The starting design is an 84-residue minibinder that lies with one strand paired along a strand of its target, the acyl-CoA thioesterase YbgC from Planctomycetota. All structures and binding effects described here are computed, and none is measured.

Target sequence: MALIYEHHLTVPPDAIDGQGHVNNVVYLNWMQDAAVAHSSAQGWTNARYKETGFSWVVRTHTIEYLREAFLNEEITVRTWIANMKKVTSLRRYEIVRDRDEAILAKAATNFAFINRKTAKIMRVPPELINSFEIVPDQT

Starting design: DNTELLRREEMRAQRGDDIRIAKIELRRNKKTGEVAATVDVVAFKGGEASRVDHIIYAPTEEEALRKARRVAERHLNLKDFFKN

Binder residues R51, D53 and I55 form backbone hydrogen bonds along target R59, H61, I63 and Y65. The binder's V52, H54, I56 and Y57 add side-chain contacts to the same strand. From the binder's helix, K67 and R70 form salt bridges with target E68 and D17, respectively, while V71 and R74 rest against target N23 to V25. The binder's tail, through F81, F82 and K83, reaches target L28, Q32, V58 and H61.

## Candidate 1: R51D and H54I

Binder R51 pairs with the backbone of target R59 and H61, while H54 contacts target I63 and hydrogen-bonds to Y65. With both mutated, the candidate ranks far worse than the start. No reliable binding mode emerges, and the two effects cannot be separated.

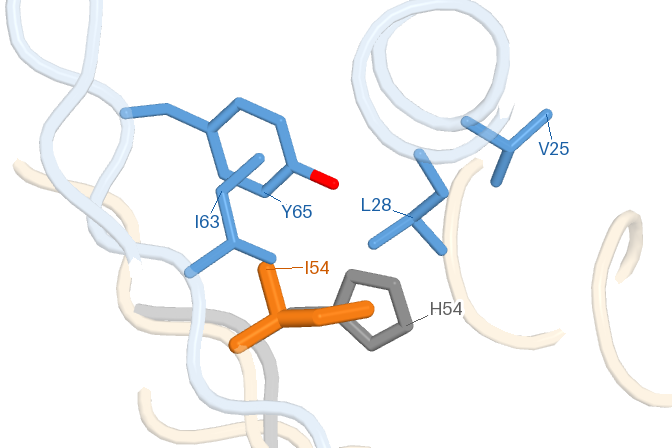
H54I overlaid on the starting pose near target L28, I63 and Y65, with the old side chain gray, the new one orange and target residues blue. Only one of the repeated predictions is pictured each time, with dashes for its possible hydrogen bonds; only those that persist from model to model count as bonds in the text.

## Candidate 2: V71T and L78S

Binder V71 rests against target N24, and the loop residue L78 has no consistent partner. The modelled interface improves, making this the current lead. T71 hydrogen-bonds to target N24 and R51 gains contact with target T60, although the tail loses contacts with target L28 and Q32. Threonine offers the asparagine a hydroxyl while keeping valine's shape, a plausible benefit, but L78S may also contribute.

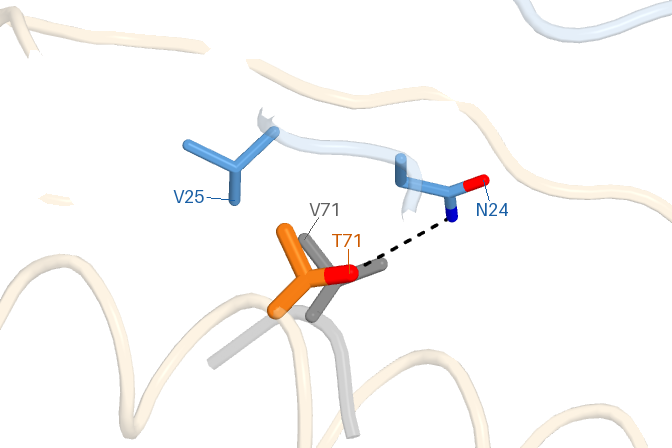
V71T beside target N24 and V25.

## Candidate 3: H54S

In the current lead, H54 lies against target L28, I63 and Y65 and hydrogen-bonds to the tyrosine. Serine ranks far worse, and the binder cannot be placed with confidence. Although polar, serine is probably too short to replace the ring's packing or its hydrogen bond.

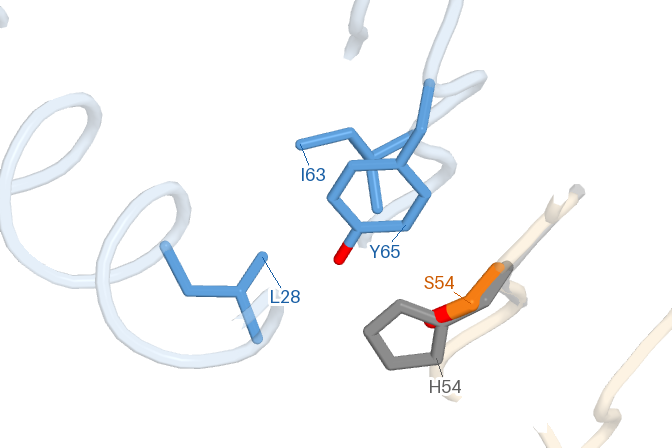
H54S overlaid on the earlier pose, with target L28, I63 and Y65.

## Candidate 4: S50D and Y57W

Binder S50 only grazes target V58 and R59, whereas Y57 lies over target E64 and L66 and hydrogen-bonds to E64. The modelled interface deteriorates sharply, leaving no dependable pose. Loss of the tyrosine hydroxyl could be responsible, as could the new charge at position 50.

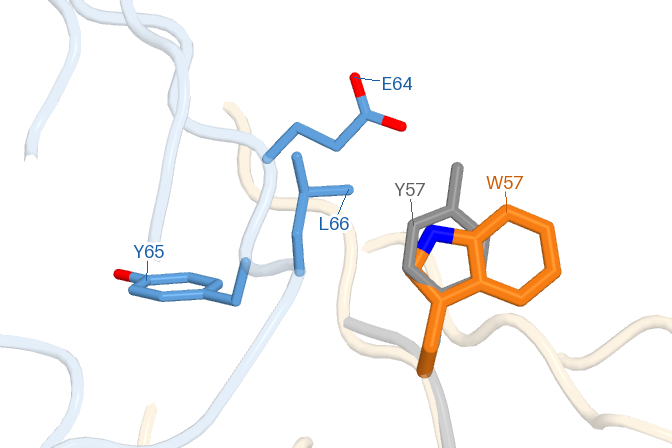
Y57W overlaid on the earlier pose, with target E64, Y65 and L66.

## Candidate 5: I55V

The backbone of binder I55 pairs with target I63 and Y65, and its side chain touches target E64. The ranking is essentially unchanged, and the current lead keeps isoleucine. Valine preserves all these contacts, suggesting that a smaller β-branched residue serves about equally well.

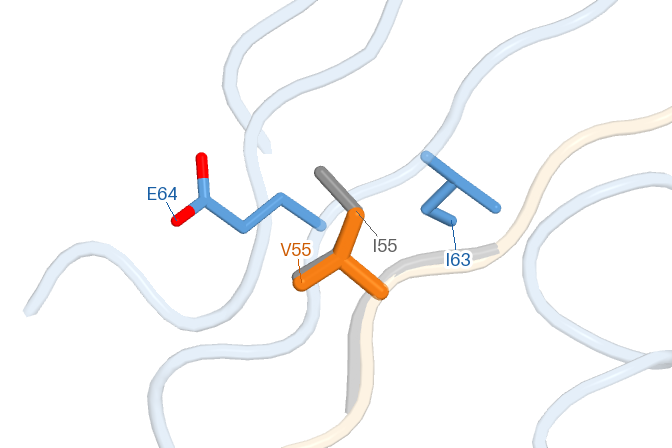
I55V beside target I63 and E64.

## Candidate 6: T71D

Aspartate replaces the binder threonine that hydrogen-bonds to target N24. This candidate ranks far worse and has no reliable placement. Since both valine and threonine are accommodated, the site probably suits a small neutral residue and penalizes a partly buried charge.

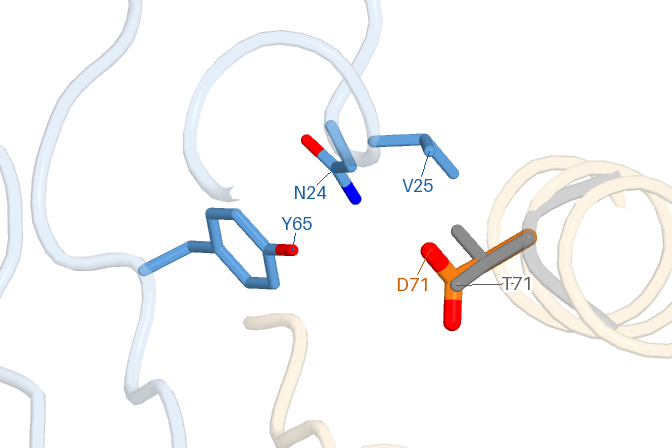
T71D overlaid on the earlier pose, with target N24, V25 and Y65.

## Candidate 7: D53H and Y57M

Binder D53 pairs with the backbone of target H61 and I63 and touches T62, while binder Y57 engages target E64 and L66. Together the mutations rank far worse, with the binding mode unresolved. Methionine cannot reproduce tyrosine's hydrogen bond, though the histidine may share the blame.

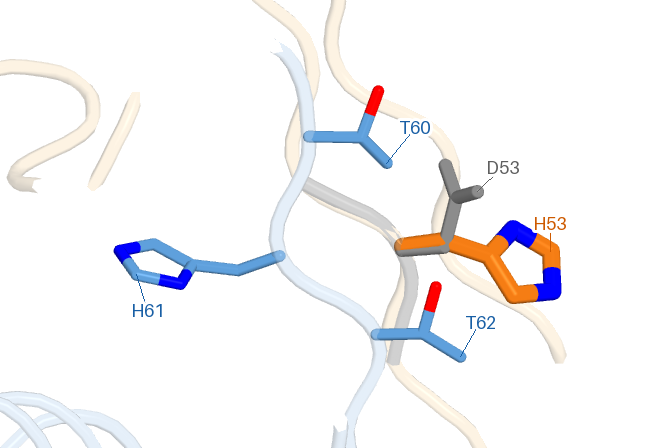
D53H overlaid on the earlier pose, with target T60, H61 and T62.

## Candidate 8: H54I and H75V

Two binder histidines become aliphatic: H54, which hydrogen-bonds to target Y65, and H75, which brushes target V25 and L28. The modelled interface deteriorates greatly. I54 still contacts target I63 and Y65, but without the hydrogen bond. Binder E48 loses its salt bridge to target R59 and F82 leaves target V58 and H61, while R74 and F81 gain contacts with target D17 and L28, respectively. Packing alone may be insufficient at position 54, although H75V complicates that reading.

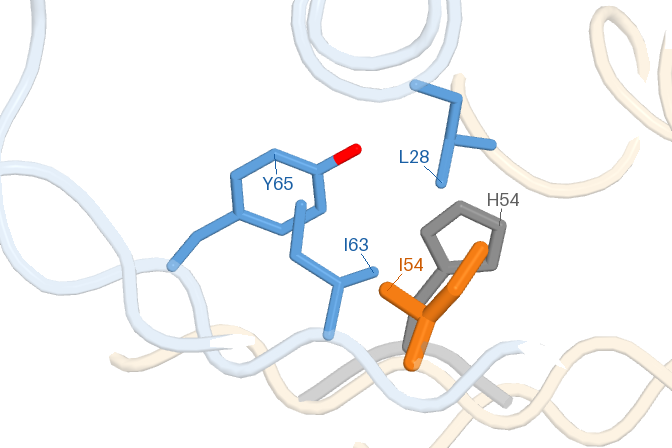
H54I among target L28, I63 and Y65.

## Candidate 9: R51T and D53F

Binder R51 and D53 pair with target R59, H61 and I63 and lie against target T60 and T62. The candidate ranks far worse. The binder adopts another pose, with T51 paired to target Y65 and F53 lying against target I63 and Y65. Backbone hydrogen bonds are largely indifferent to sequence, so these side chains probably help set the strand's register.

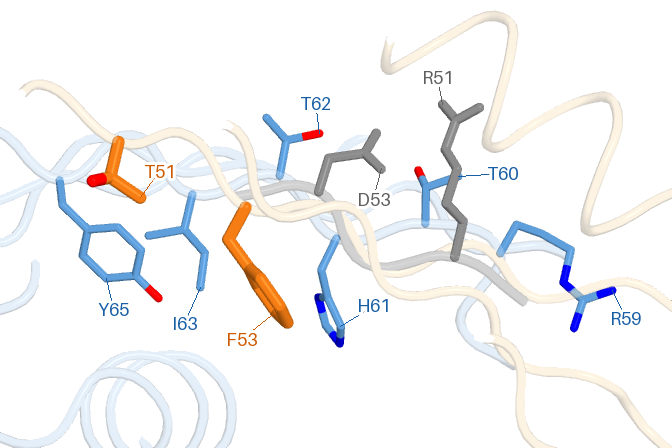
R51T and D53F with target R59 to I63 and Y65.

## Candidate 10: E48W

Tryptophan replaces a binder glutamate that forms a salt bridge with target R59. The candidate ranks better and becomes the current lead. W48 lies against target V57, R59 and I121. Covering this largely nonpolar patch with a broad ring is likely worth more than the lost charge pair.

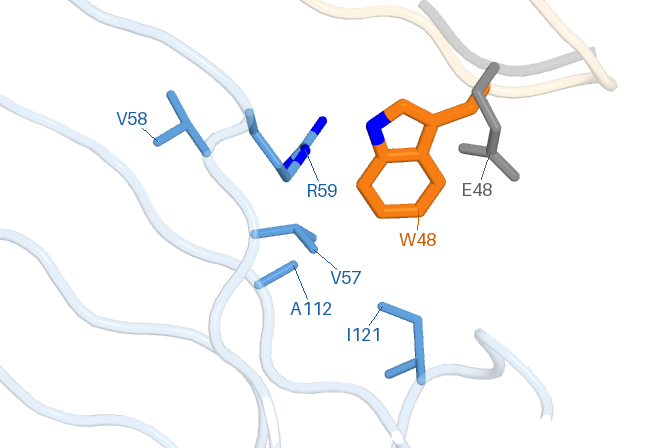
E48W near target V57, R59 and I121.

## Candidate 11: R51K and V52R

Binder R51 pairs with the target strand and touches its T60, and V52 rests on target H61. A steep deterioration of the modelled interface follows. In the altered pose, K51 meets target V57 and R52 has no lasting contact. A long, charged arginine may fit poorly in valine's place, but R51K is not tested alone.

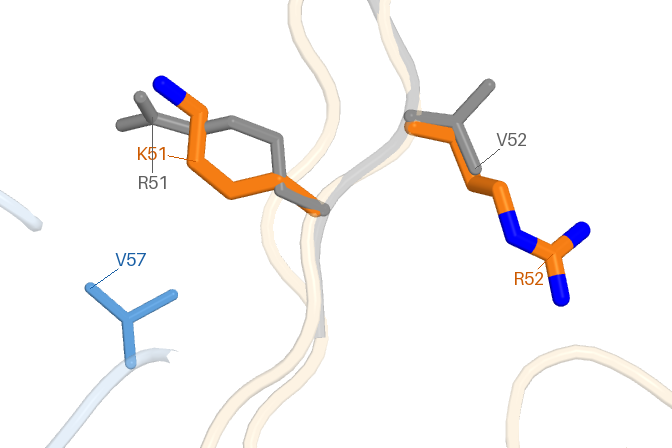
R51K and V52R with target V57, the old binder overlaid on the new pose.

## Candidate 12: V52R and H54S

Binder V52 and H54 project from the same face of the strand, onto target H61, I63 and Y65. Mutating both gives a candidate that ranks far worse. The binder sits differently, and neither new residue holds a contact, consistent with this face anchoring the strand.

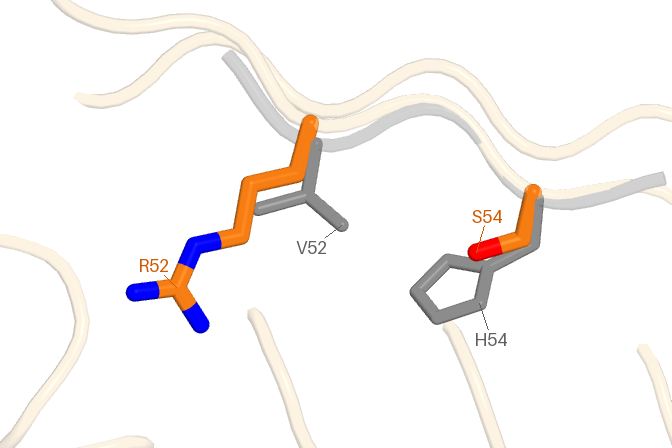
V52R and H54S, with the old binder overlaid on the new pose.

## Candidate 13: D53V and H54S

These mutations affect both faces of the binder strand, where D53 touches target T62 and H54 meets target I63 and Y65. The modelled interface deteriorates severely, and no convincing pose remains. H54S was similarly damaging alone, so little can be concluded about valine at position 53.

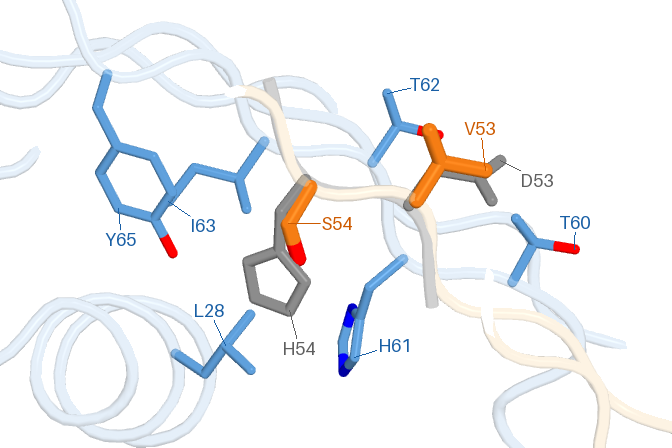
D53V and H54S overlaid on the earlier pose, near target T62, I63 and Y65.

## Candidate 14: V52R and I55S

Binder V52 contacts target H61, while I55 pairs with the target strand and touches its E64. The result ranks far worse. The pose changes, leaving both new residues without stable partners. Removing two β-branched residues may weaken the strand as well as its packing. Every candidate with V52R fares poorly, though always alongside another mutation.

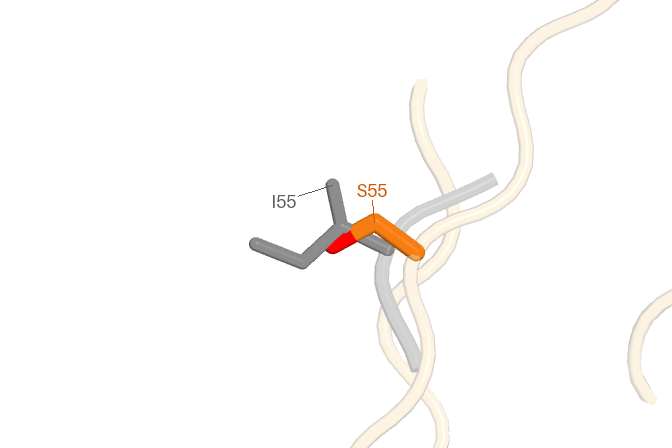
I55S, with the old binder overlaid on the new pose.

## Candidate 15: D53R and D80N

Two binder aspartates are replaced: D53, which pairs with target H61 and I63 and touches T62, and D80, which has no regular target contact. The modelled interface improves greatly, and both mutations pass into the current lead.

R53 keeps the aspartate's contacts, but the pose shifts. Binder V52 now reaches target L28, and F81 meets target L28 and Q32. Binder E63 moves away from the like-charged target E68, while W48 gives up target R59 and I121. Better packing and less repulsion may underlie the gain, and arginine generally suits a strand better than aspartate does. The contacts at the mutated sites do not explain it, and neither mutation can take sole credit.

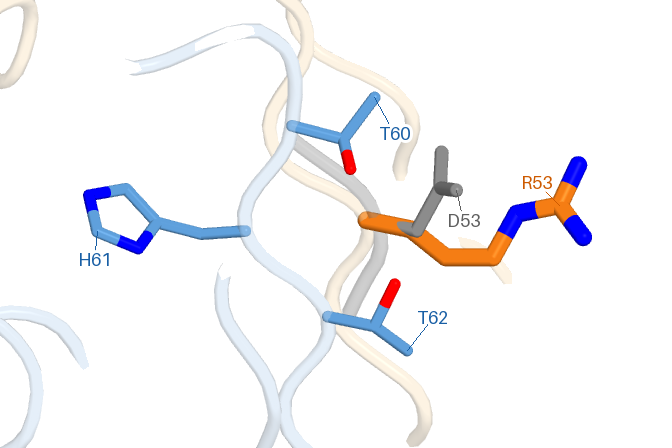
D53R opposite target T60, H61 and T62.

## Candidate 16: R53N and R70N

Binder R53 lies against target T62, and R70 forms a salt bridge with target D17 while touching Q19. With asparagine at both sites, the candidate ranks worse. N53 retains the strand contacts, but N70 only skims target N23. In the shifted pose, F81 loses its hold on target L28, Q32 and H61, and binder E63 again approaches target E68. New contacts from binder R66 and R74 to target Q19 and N23 apparently do not compensate. The lost salt bridge is a likely contributor, though not an isolated one.

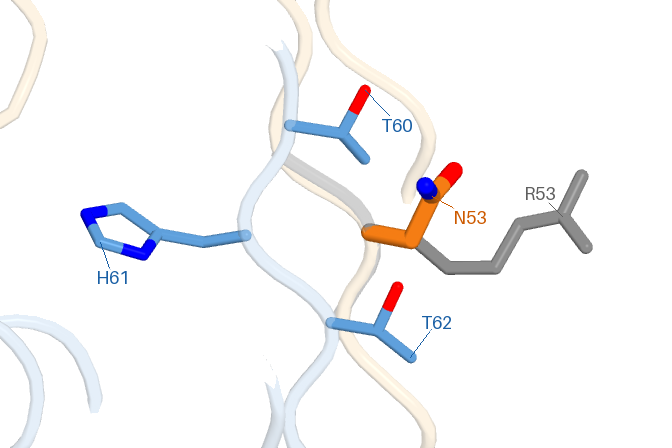
R53N opposite target T60, H61 and T62.

## Candidate 17: R53F

Phenylalanine replaces the binder arginine that pairs with target H61 and I63 and rests on T62. The modelled interface deteriorates markedly. The binder takes a different pose in which F53 has no persistent contact. An aromatic ring seems ill suited to the polar face formed by target T60 and T62, in keeping with candidate 9.

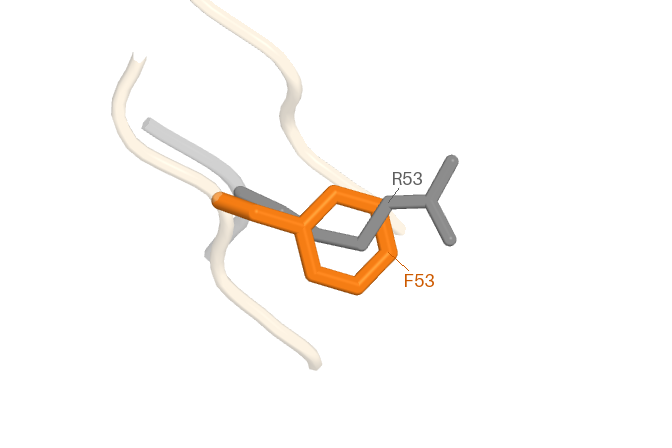
R53F, with the old binder overlaid on the new pose.

## Candidate 18: I55W

Binder I55, paired with target I63 and Y65 and touching E64, becomes tryptophan. This ranks worse than the current lead. W55 keeps those contacts and F82 gains others with target Q32 and V58, but binder V52, R53 and Y57 lose their packing against target L28, T62 and L66, respectively. The bulky ring probably unsettles a strand that accommodates isoleucine or valine.

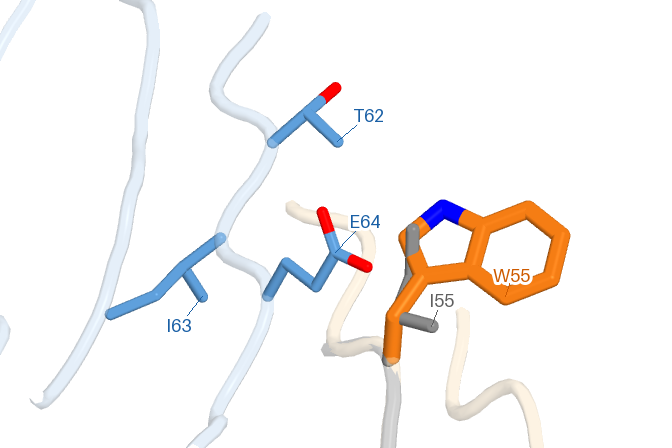
I55W beside target T62, I63 and E64.

## What the target wants from a binder

Candidate 15 is the best design overall. It carries E48W, D53R, V71T, L78S and D80N, ranks far better than the start, and has a confidently predicted interface.

Final design: DNTELLRREEMRAQRGDDIRIAKIELRRNKKTGEVAATVDVVAFKGGWASRVRHIIYAPTEEEALRKARRTAERHLNSKNFFKN

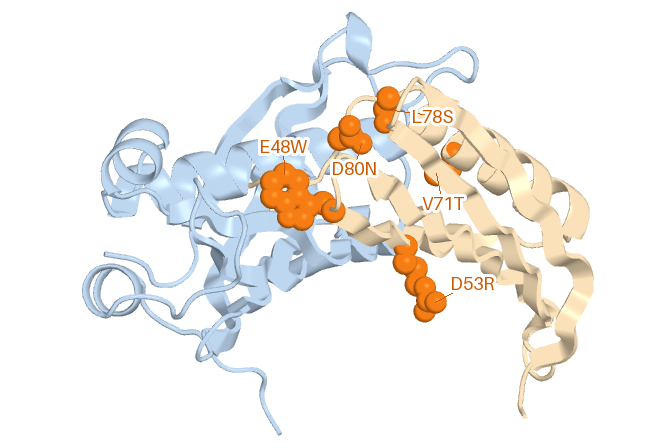
The final complex, with the target pale blue, the binder pale orange and side chains that differ from the start as orange spheres.

The predictions favor a binder strand paired with target R59 to Y65 through positions 51, 53 and 55. The preferred design has arginine at 51 and 53, compact β-branched residues at 52 and 55, histidine at 54 to hydrogen-bond with target Y65, and tyrosine at 57 for target E64 and L66. The evidence for positions 51, 52 and 57 comes only from paired mutations.

Around this strand, the predictions favor tryptophan at 48 against target V57, I114 and A119, and a small neutral residue such as threonine at 71 facing target N24. The best design also retains basic residues at 67 and 70 opposite target E68 and D17, and F81 against target V25, L28 and Q32. Changes that are expected to weaken binding, and are best avoided, include serine at 54, aspartate at 71, phenylalanine at 53, tryptophan at 55 and, less certainly, arginine at 52.